# Side-chain swaps in a minibinder for a fungal SET domain protein

The target is a SET domain-containing protein from Agaricomycetes, possibly one domain of a longer chain: MPPNQWPSNVQYISTCSYHFSVPKDMRAFLADGATSVEKTNSQSLVVIRRISSPTHPAKGQFGLFSTSKIPTKTHIVDYIGEIHCDEREDSDYDLSLYRDGDLSVGIDASRMGNEGRFVNDYRGVQDKPNAICVDARTRSGLTMRIESCRTIKKGEEILVSYGKAWWQARRLAE

The starting design is a minibinder of 65 residues: MKTLKEKIREFFIWIPDSTDKDFKELGIDFEKMTPEEIRKKLKKNGVNLFSPWKPYLEWFLEKTK

The predicted pose of the binder on its target:
Amino acid sequence: MPPNQWPSNVQYISTCSYHFSVPKDMRAFLADGATSVEKTNSQSLVVIRRISSPTHPAKGQFGLFSTSKIPTKTHIVDYIGEIHCDEREDSDYDLSLYRDGDLSVGIDASRMGNEGRFVNDYRGVQDKPNAICVDARTRSGLTMRIESCRTIKKGEEILVSYGKAWWQARRLAE
Amino acid sequence: MKTLKEKIREFFIWIPDSTDKDFKELGIDFEKMTPEEIRKKLKKNGVNLFSPWKPYLEWFLEKTK
């Protein structure tokens, strides 16, 4: 059952769907070695709400908010969607998952996904994120996990820092 | 007075907490490339912007004007 406020034009799914653009060997790689058995109760931890604050960068759109106090280092939700290798230039919900030479693997939540598609960036909202995106092998295979990095109060928006880890991991050993 | 291109550059540098040098190493030219081309290049290099990024850019441009 989709959660409240779920968009009618998006299929709600709890595990990633593999688009046929993903080569068979890459699909096996992405799905292989999933050793983490995750138990998530995101439907009880989070709620989708329209953002009405006039100063919020995503005003008039949706965000993801806690329903209760979330302790630090808690698994909140995974970014679930359609795993693909074709171009999705019209999607605002297509995240880079993996790269292998010229092959680019994305997770596109524009047509199908879960609550993860509603997590916003902290910039313009508050001074620090309260959650992080980390790569994880889940029972859906390789995906992006959203985990709290500080205590999140009841009703507080879940906010991450998109992109920053890329610069730190890729170029700057020092 | 900042040009539109300069404001767009500031947005993309601010979001991943980066520098002009970082973008030059990726082959990004803020004078010649559209925001869509820049985002596409960033995504191909594994740099994710939050979704939806276009309204965020629009918000940023309004704040600086």

The site is built largely from target loops. An acidic stretch, running from E87 to D94, faces the basic residues of the binder's third helix. The loop after that helix lies along the target's Y93, L95, S96 and Y162, and the binder's fourth helix brings aromatic rings up to P57, D121 and G124 of the target. The binder's first two helices sit near the target's R123, W166 and W167.

All structures and changes in binding described here come from computer modelling, with no laboratory measurement behind them. Each variant carries one swap and is compared with the parent, meaning the best design up to that point.

## G46→M

This swap is predicted to diminish binding sharply. G46, in the binder loop after helix 3, only grazes the target's S96, R99 and W166, and with methionine there the binder has no reliable placement on the target. Glycine needs little room and allows turns that other residues find difficult, so either crowding or a strained loop could be responsible.

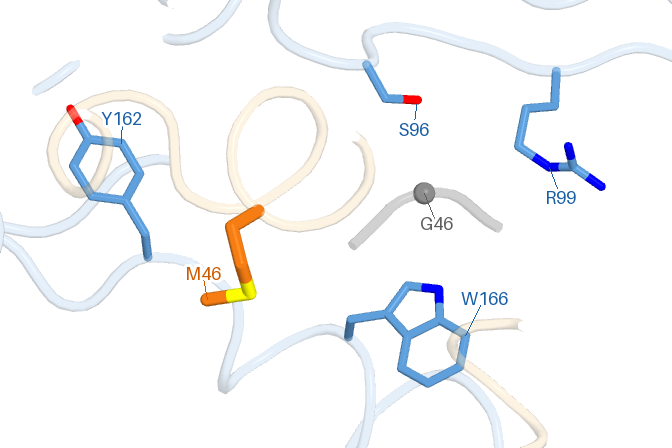
G46→M laid onto the parent's pose near target S96, R99, Y162 and W166, with the old side chain gray, the new one orange and target residues blue. Each close-up shows one of several predicted models, with close polar atoms joined by dashes; the text counts only contacts that most of the models share.

## F50→E

The glutamate variant is a poorer predicted binder. In the parent, the ring of binder F50 rests against the target's D121 and Y162, whereas the variant yields no pose we can trust. Glutamate gives up the flat, nonpolar surface and would bring a negative charge close to an aspartate, both plausible costs.

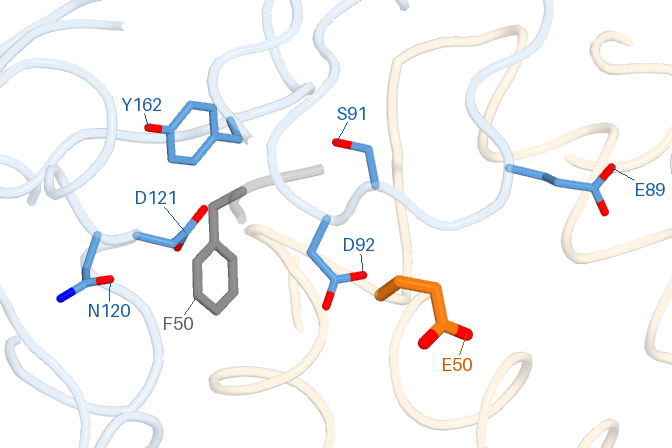
F50→E laid onto the parent's pose, with target D92, N120, D121 and Y162 among the residues drawn.

## F23→Y

Adding a hydroxyl to this helix 2 residue leaves predicted binding essentially unchanged. Binder F23 leans on the target's W167, while tyrosine keeps no consistent contact. Elsewhere, binder K40 gains a salt bridge to target E89, and binder S51 a hydrogen bond to the backbone of target Y93. These small exchanges may cancel out, and the starting design remains the parent.

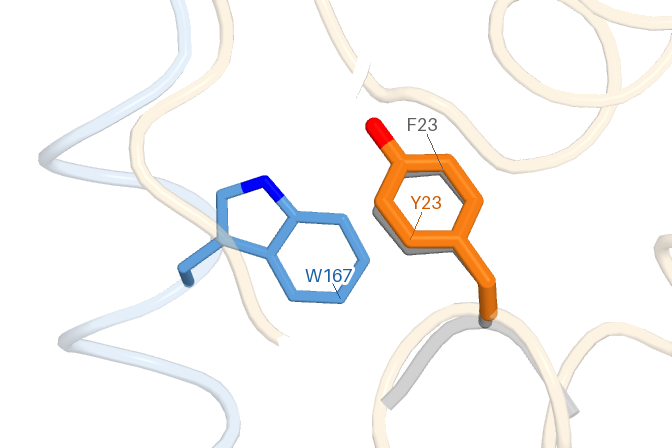
F23→Y shown with the target's W167.

## S51→A

With alanine at this loop position, the modelled interface improves. Binder S51 lies against the target's D92 and Y93 and hydrogen-bonds to the D92 backbone. Alanine keeps the packing and bonds to D92 main chain to main chain. Farther away, binder D17 gains a salt bridge with target R123, and binder R39 a hydrogen bond to the backbone of target E89.

The serine hydroxyl appears dispensable. A methyl group costs less to take out of water and may let the loop sit more snugly. A51 is carried forward.

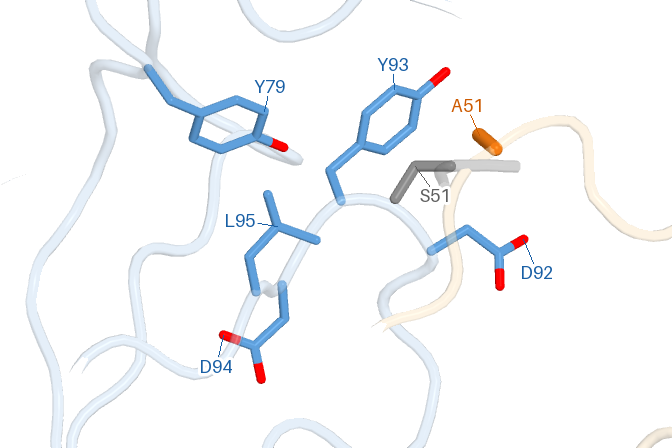
S51→A beside target Y79, D92, Y93, D94 and L95.

## W53→K

Lysine here is computed to be strongly unfavorable. W53, at the start of the binder's helix 4, both covers the target's D92 and hydrogen-bonds to it, and without it the complex cannot be placed with confidence. Lysine might seem a natural partner for aspartate, but a flexible charged chain probably cannot replace a rigid indole that supplies a broad surface and a well-aimed donor together.

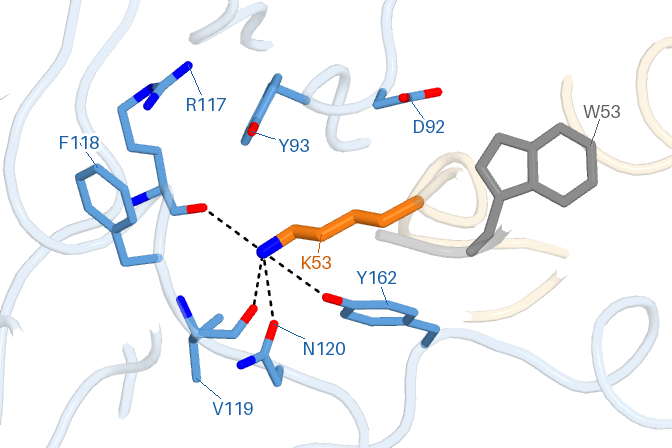
W53→K with nearby target residues including D92, Y93, N120 and Y162.

## D17→G

Removing this loop side chain is predicted to diminish binding. Binder D17 forms a salt bridge with the target's R123, whereas glycine merely brushes K164, W167 and R171. The binder's W14 also loses target G124, I15 loses its packing against R123, and A51 loses its main-chain bond to D92. A new hydrogen bond from the backbone of binder G46 to target W166 does not compensate. The lost charge pair and a more flexible loop may together loosen this edge of the interface.

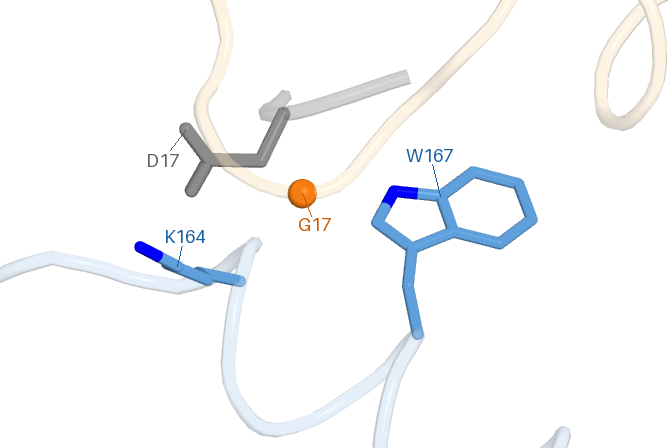
D17→G near target K164 and W167, with the parent binder laid onto the variant's pose.

## P16→L

This swap is predicted to boost binding substantially. In the current parent, P16 at the end of binder helix 1 makes only glancing contact with the target's G163 and K164. L16 forms a hydrogen bond through its backbone to target W167, while the main-chain bond between binder A51 and target D92 drops out.

That modest exchange hardly explains so large a gain. Since the new contact uses the backbone, relief from proline's constraints may matter more than the leucine side chain itself. The parent becomes P16→L/S51→A.

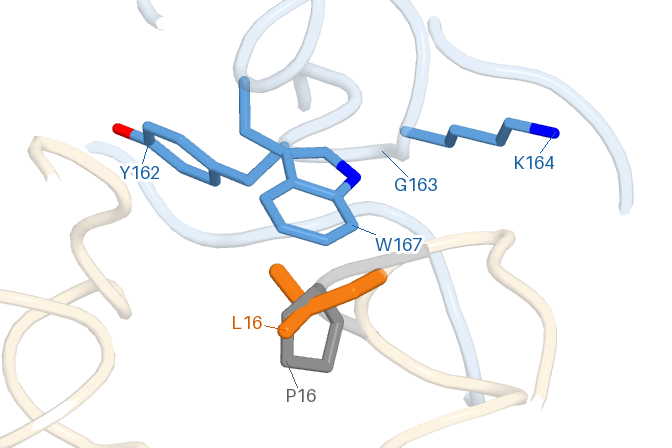
P16→L with target Y162, G163, K164 and W167.

## D22→E

The modelled interface deteriorates severely when this acid is lengthened by one methylene. In the parent, D22 on binder helix 2 sits against the target's W167, but the variant has no dependable bound arrangement. The charge is the same, and the contacts give no clear reason for such a large response.

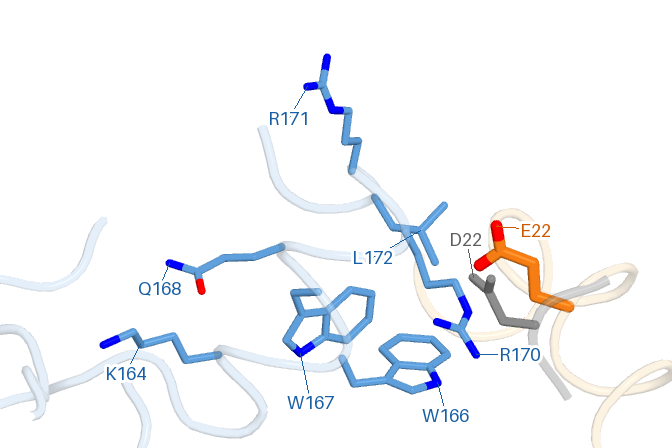
D22→E with target residues including K164, W166, W167, R170 and R171.

## L42→E

Glutamate at this position in helix 3 makes a much poorer predicted binder, with no well-defined pose. Binder L42 has no persistent contact with the target, so there is no direct interaction to lose. The leucine more likely helps hold the binder's own helices together, and a charge in that nonpolar setting could disturb the scaffold that presents the binding surface.

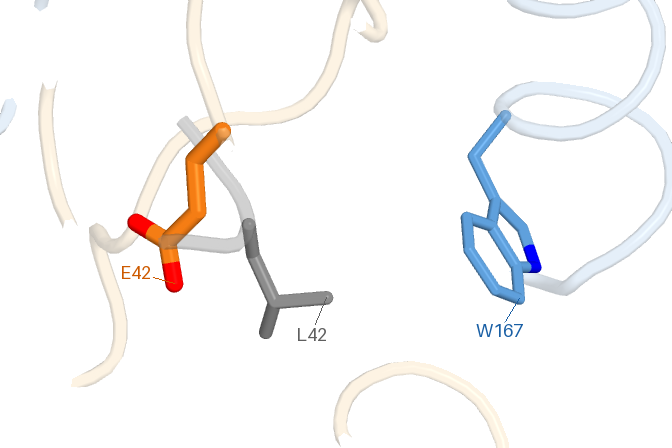
L42→E laid onto the parent's pose, with the target's W167 drawn.

## P55→S

Serine is computed to be roughly neutral. Binder P55, in helix 4, rests against the target's Q61, and serine hydrogen-bonds to the same residue. A small packing contact and a polar one seem to be worth about the same here. The parent keeps its proline.

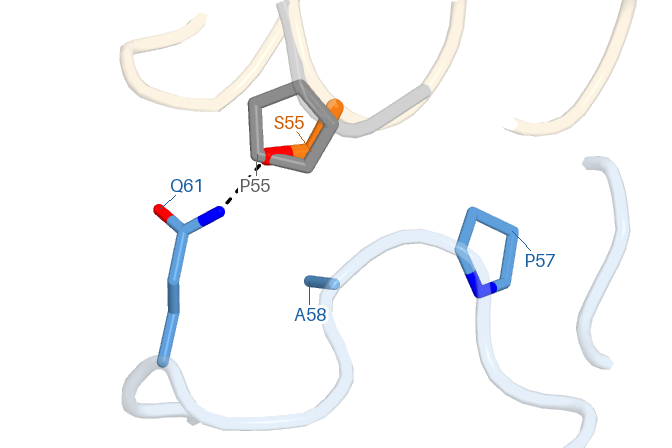
P55→S beside target P57, A58 and Q61.

## P52→N

The asparagine variant is a better predicted binder. P52, in the binder loop just before helix 4, only skims the target's A58 and N120. Asparagine fits against A58 and Q61 and hydrogen-bonds to both N120 and the backbone of F62. The binder's I15 also gains packing against target D121, and F50 against target N120.

A short amide can donate and accept hydrogen bonds, which plausibly suits a niche lined with polar side chains and exposed backbone. N52 joins L16 and A51 in the parent.

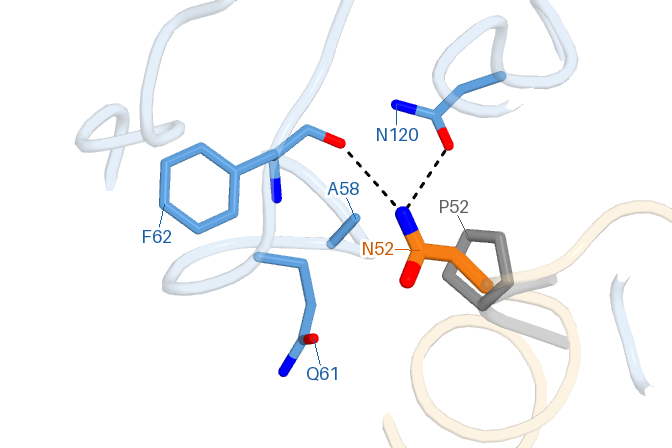
P52→N among target A58, Q61, F62 and N120.

## I15→F

The larger hydrophobic side chain is computed to be unfavorable. I15, in binder helix 1, lies against the target's D121 and R123, and its backbone hydrogen-bonds to R123. Phenylalanine retains that bond and the D121 contact but no longer packs against R123. Binder W14 slips off target G124 and binder K43 loses its bond to the target S91 backbone, although A51 regains its main-chain bond to D92. The ring probably fits this spot less closely than branched isoleucine does.

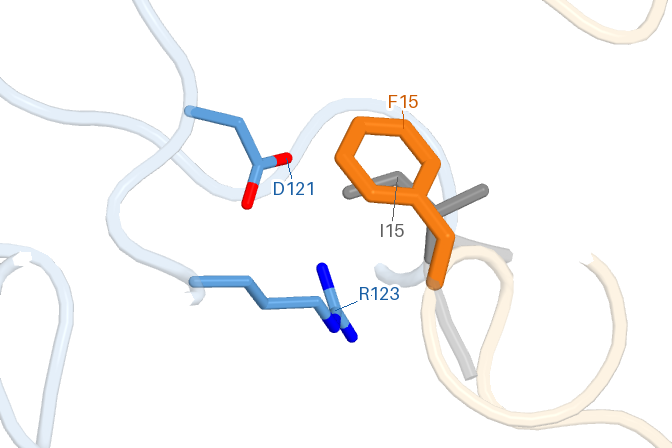
I15→F next to the target's D121 and R123.

## D22→E on the N52 parent

In this background, the swap has no appreciable effect on predicted binding. Binder D22 now makes no lasting target contact. Glutamate reaches the target's W167 and forms a salt bridge with R171, and binder L26 also settles against W167, yet these additions bring no net gain. D22 stays.

The same swap was severely unfavorable before P52→N. One reading is that the N52 parent is better anchored and less sensitive to changes at its periphery. In any case, an outcome on one parent need not transfer to another.

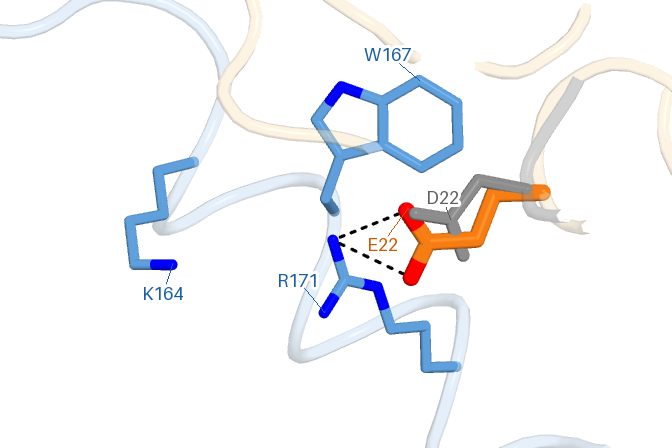
D22→E with target K164, W167 and R171.

## N52→R

Arginine is predicted to diminish binding relative to asparagine. It keeps the hydrogen bonds that binder N52 makes to target N120 and the F62 backbone, along with the Q61 contact. It gives up A58, but lies against F118 and N120 and bonds to the backbones of R117, F118 and V119.

A richer set of contacts thus accompanies a poorer outcome. Confining a long, charged side chain may cost more than those bonds repay. Set beside proline and arginine, asparagine seems to offer polar groups at a suitable size.

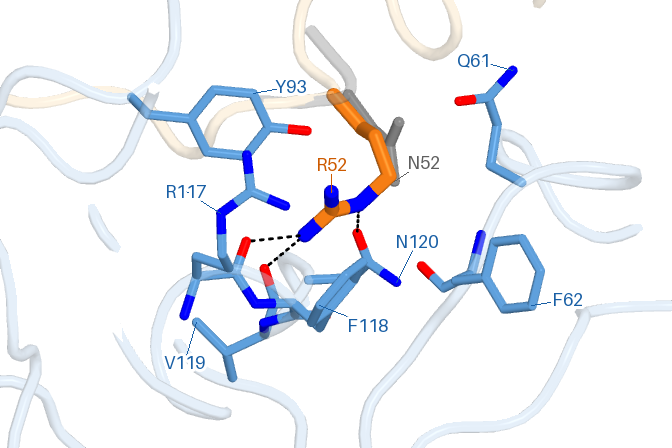
N52→R with target residues including Q61, F62, R117, F118, V119 and N120.

## F50→Y

The modelled interface deteriorates with tyrosine. Binder F50 now nestles against the target's N120, D121 and Y162, and tyrosine retains only D121. Binder R39 also loses its salt bridge to target D92 and its bond to the E89 backbone, while binder L16 and L26 pick up target W167. The hydroxyl may push the ring out of its seat. Together with the glutamate result, this suggests a preference for a wholly nonpolar side chain.

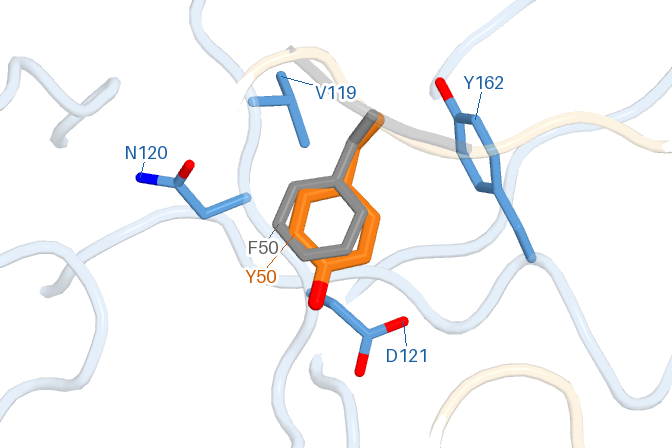
F50→Y beside target V119, N120, D121 and Y162.

## K44→Q

Predicted binding holds about level. In this parent, K44 on binder helix 3 engages the target's R99 through a backbone hydrogen bond, which glutamine preserves. Nearby, binder K40 switches its salt bridge from target D90 to E89. A contact made by the main chain can explain the indifference to charge at position 44, and the swap is not carried forward.

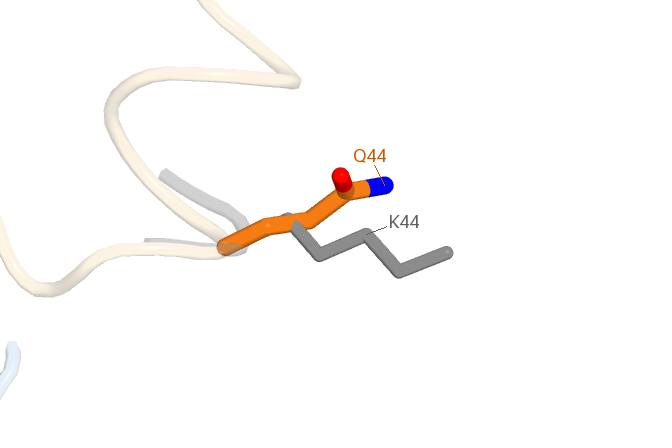
K44→Q, with no target residue near enough to be drawn.

## W59→L

Leucine gives a poorer predicted binder. W59, on binder helix 4, spans the target's P57 and G124 and hydrogen-bonds to the backbone of target T55. Leucine reaches only P57, having neither the indole's breadth nor its NH. On helix 3, binder K40 loses its salt bridge to target D90, and K43 its bonds to the backbones of target R88 and S91. Binder K54 gains a salt bridge to target D92, but the pattern suggests that tryptophan helps set the position of the whole binder.

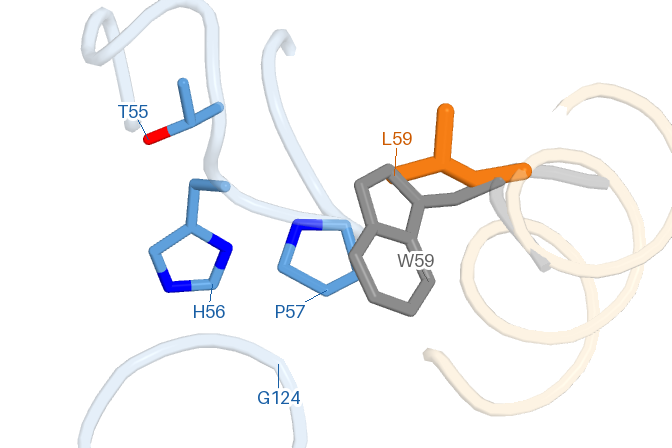
W59→L with target T55, H56, P57 and G124.

## Y56→Q

This swap is computed to be unfavorable. The binder's Y56, also on helix 4, covers the target's H56, P57, A58 and D121 and hydrogen-bonds to the D121 backbone. Glutamine still touches and bonds to D121 but leaves the other loop uncovered. The binder's N48 gains target Y162 and F50 gains V160 and S161, while I15 loses D121, and K43 and N52 lose their bonds to the backbones of S91 and F62, respectively. Polar bonding alone seems insufficient where a ring can bridge two target loops.

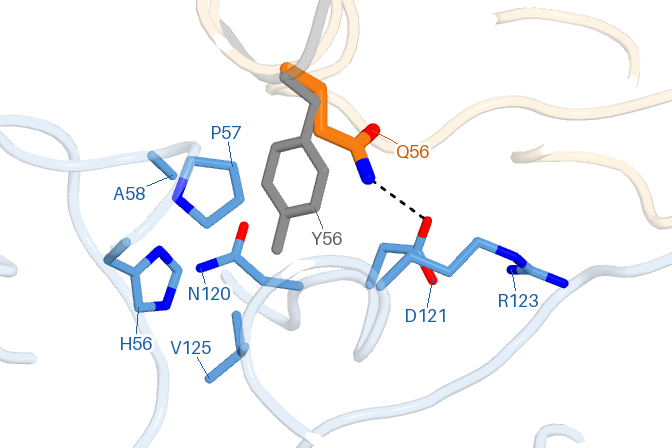
Y56→Q with target residues including H56, P57, A58 and D121.

## The resulting design

The best design overall is P16→L/S51→A/P52→N, a much better predicted binder than the starting design, with a confidently modelled interface: MKTLKEKIREFFIWILDSTDKDFKELGIDFEKMTPEEIRKKLKKNGVNLFANWKPYLEWFLEKTK

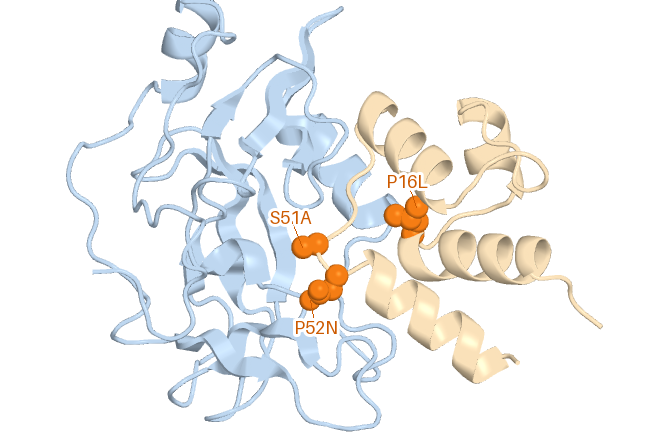
The whole final complex, with the target pale blue, the binder pale orange and the side chains that differ from the start as orange spheres.

## What this target wants from a binder

The predictions favor an interface carried by the binder segment from F50 to W59, with a particular aromatic side chain at each ring position. Phenylalanine at 50 fits the target's N120, D121 and Y162, and tryptophan at 53 bonds to D92. Tyrosine at 56 and tryptophan at 59 connect the target's P57 loop with D121 and G124. Between these rings, the models prefer a small nonpolar residue at 51, against target Y93, and a compact amide at 52, bonding to target F62 and N120.

On the flanks, the binder's basic R39, K40 and K43 meet the target's acidic stretch, N48 lies along target L95 and S96, and W14 and I15 hold the loop around target R123. Of these, only position 15 was varied, and isoleucine is preferred to phenylalanine. The predictions also favor leucine over proline at binder position 16 and aspartate over glycine at 17. Positions 23, 44 and 55 tolerate the substitutions tried, while the response at 22 depends on the parent.

The changes to avoid, according to the models, are bulk at binder G46, charge at the probably structural L42, added polarity at F50, a long basic chain at 52, and replacement of the rings at 53, 56 or 59 with flexible side chains. Close fit is favored over simply adding hydrogen bonds or salt bridges.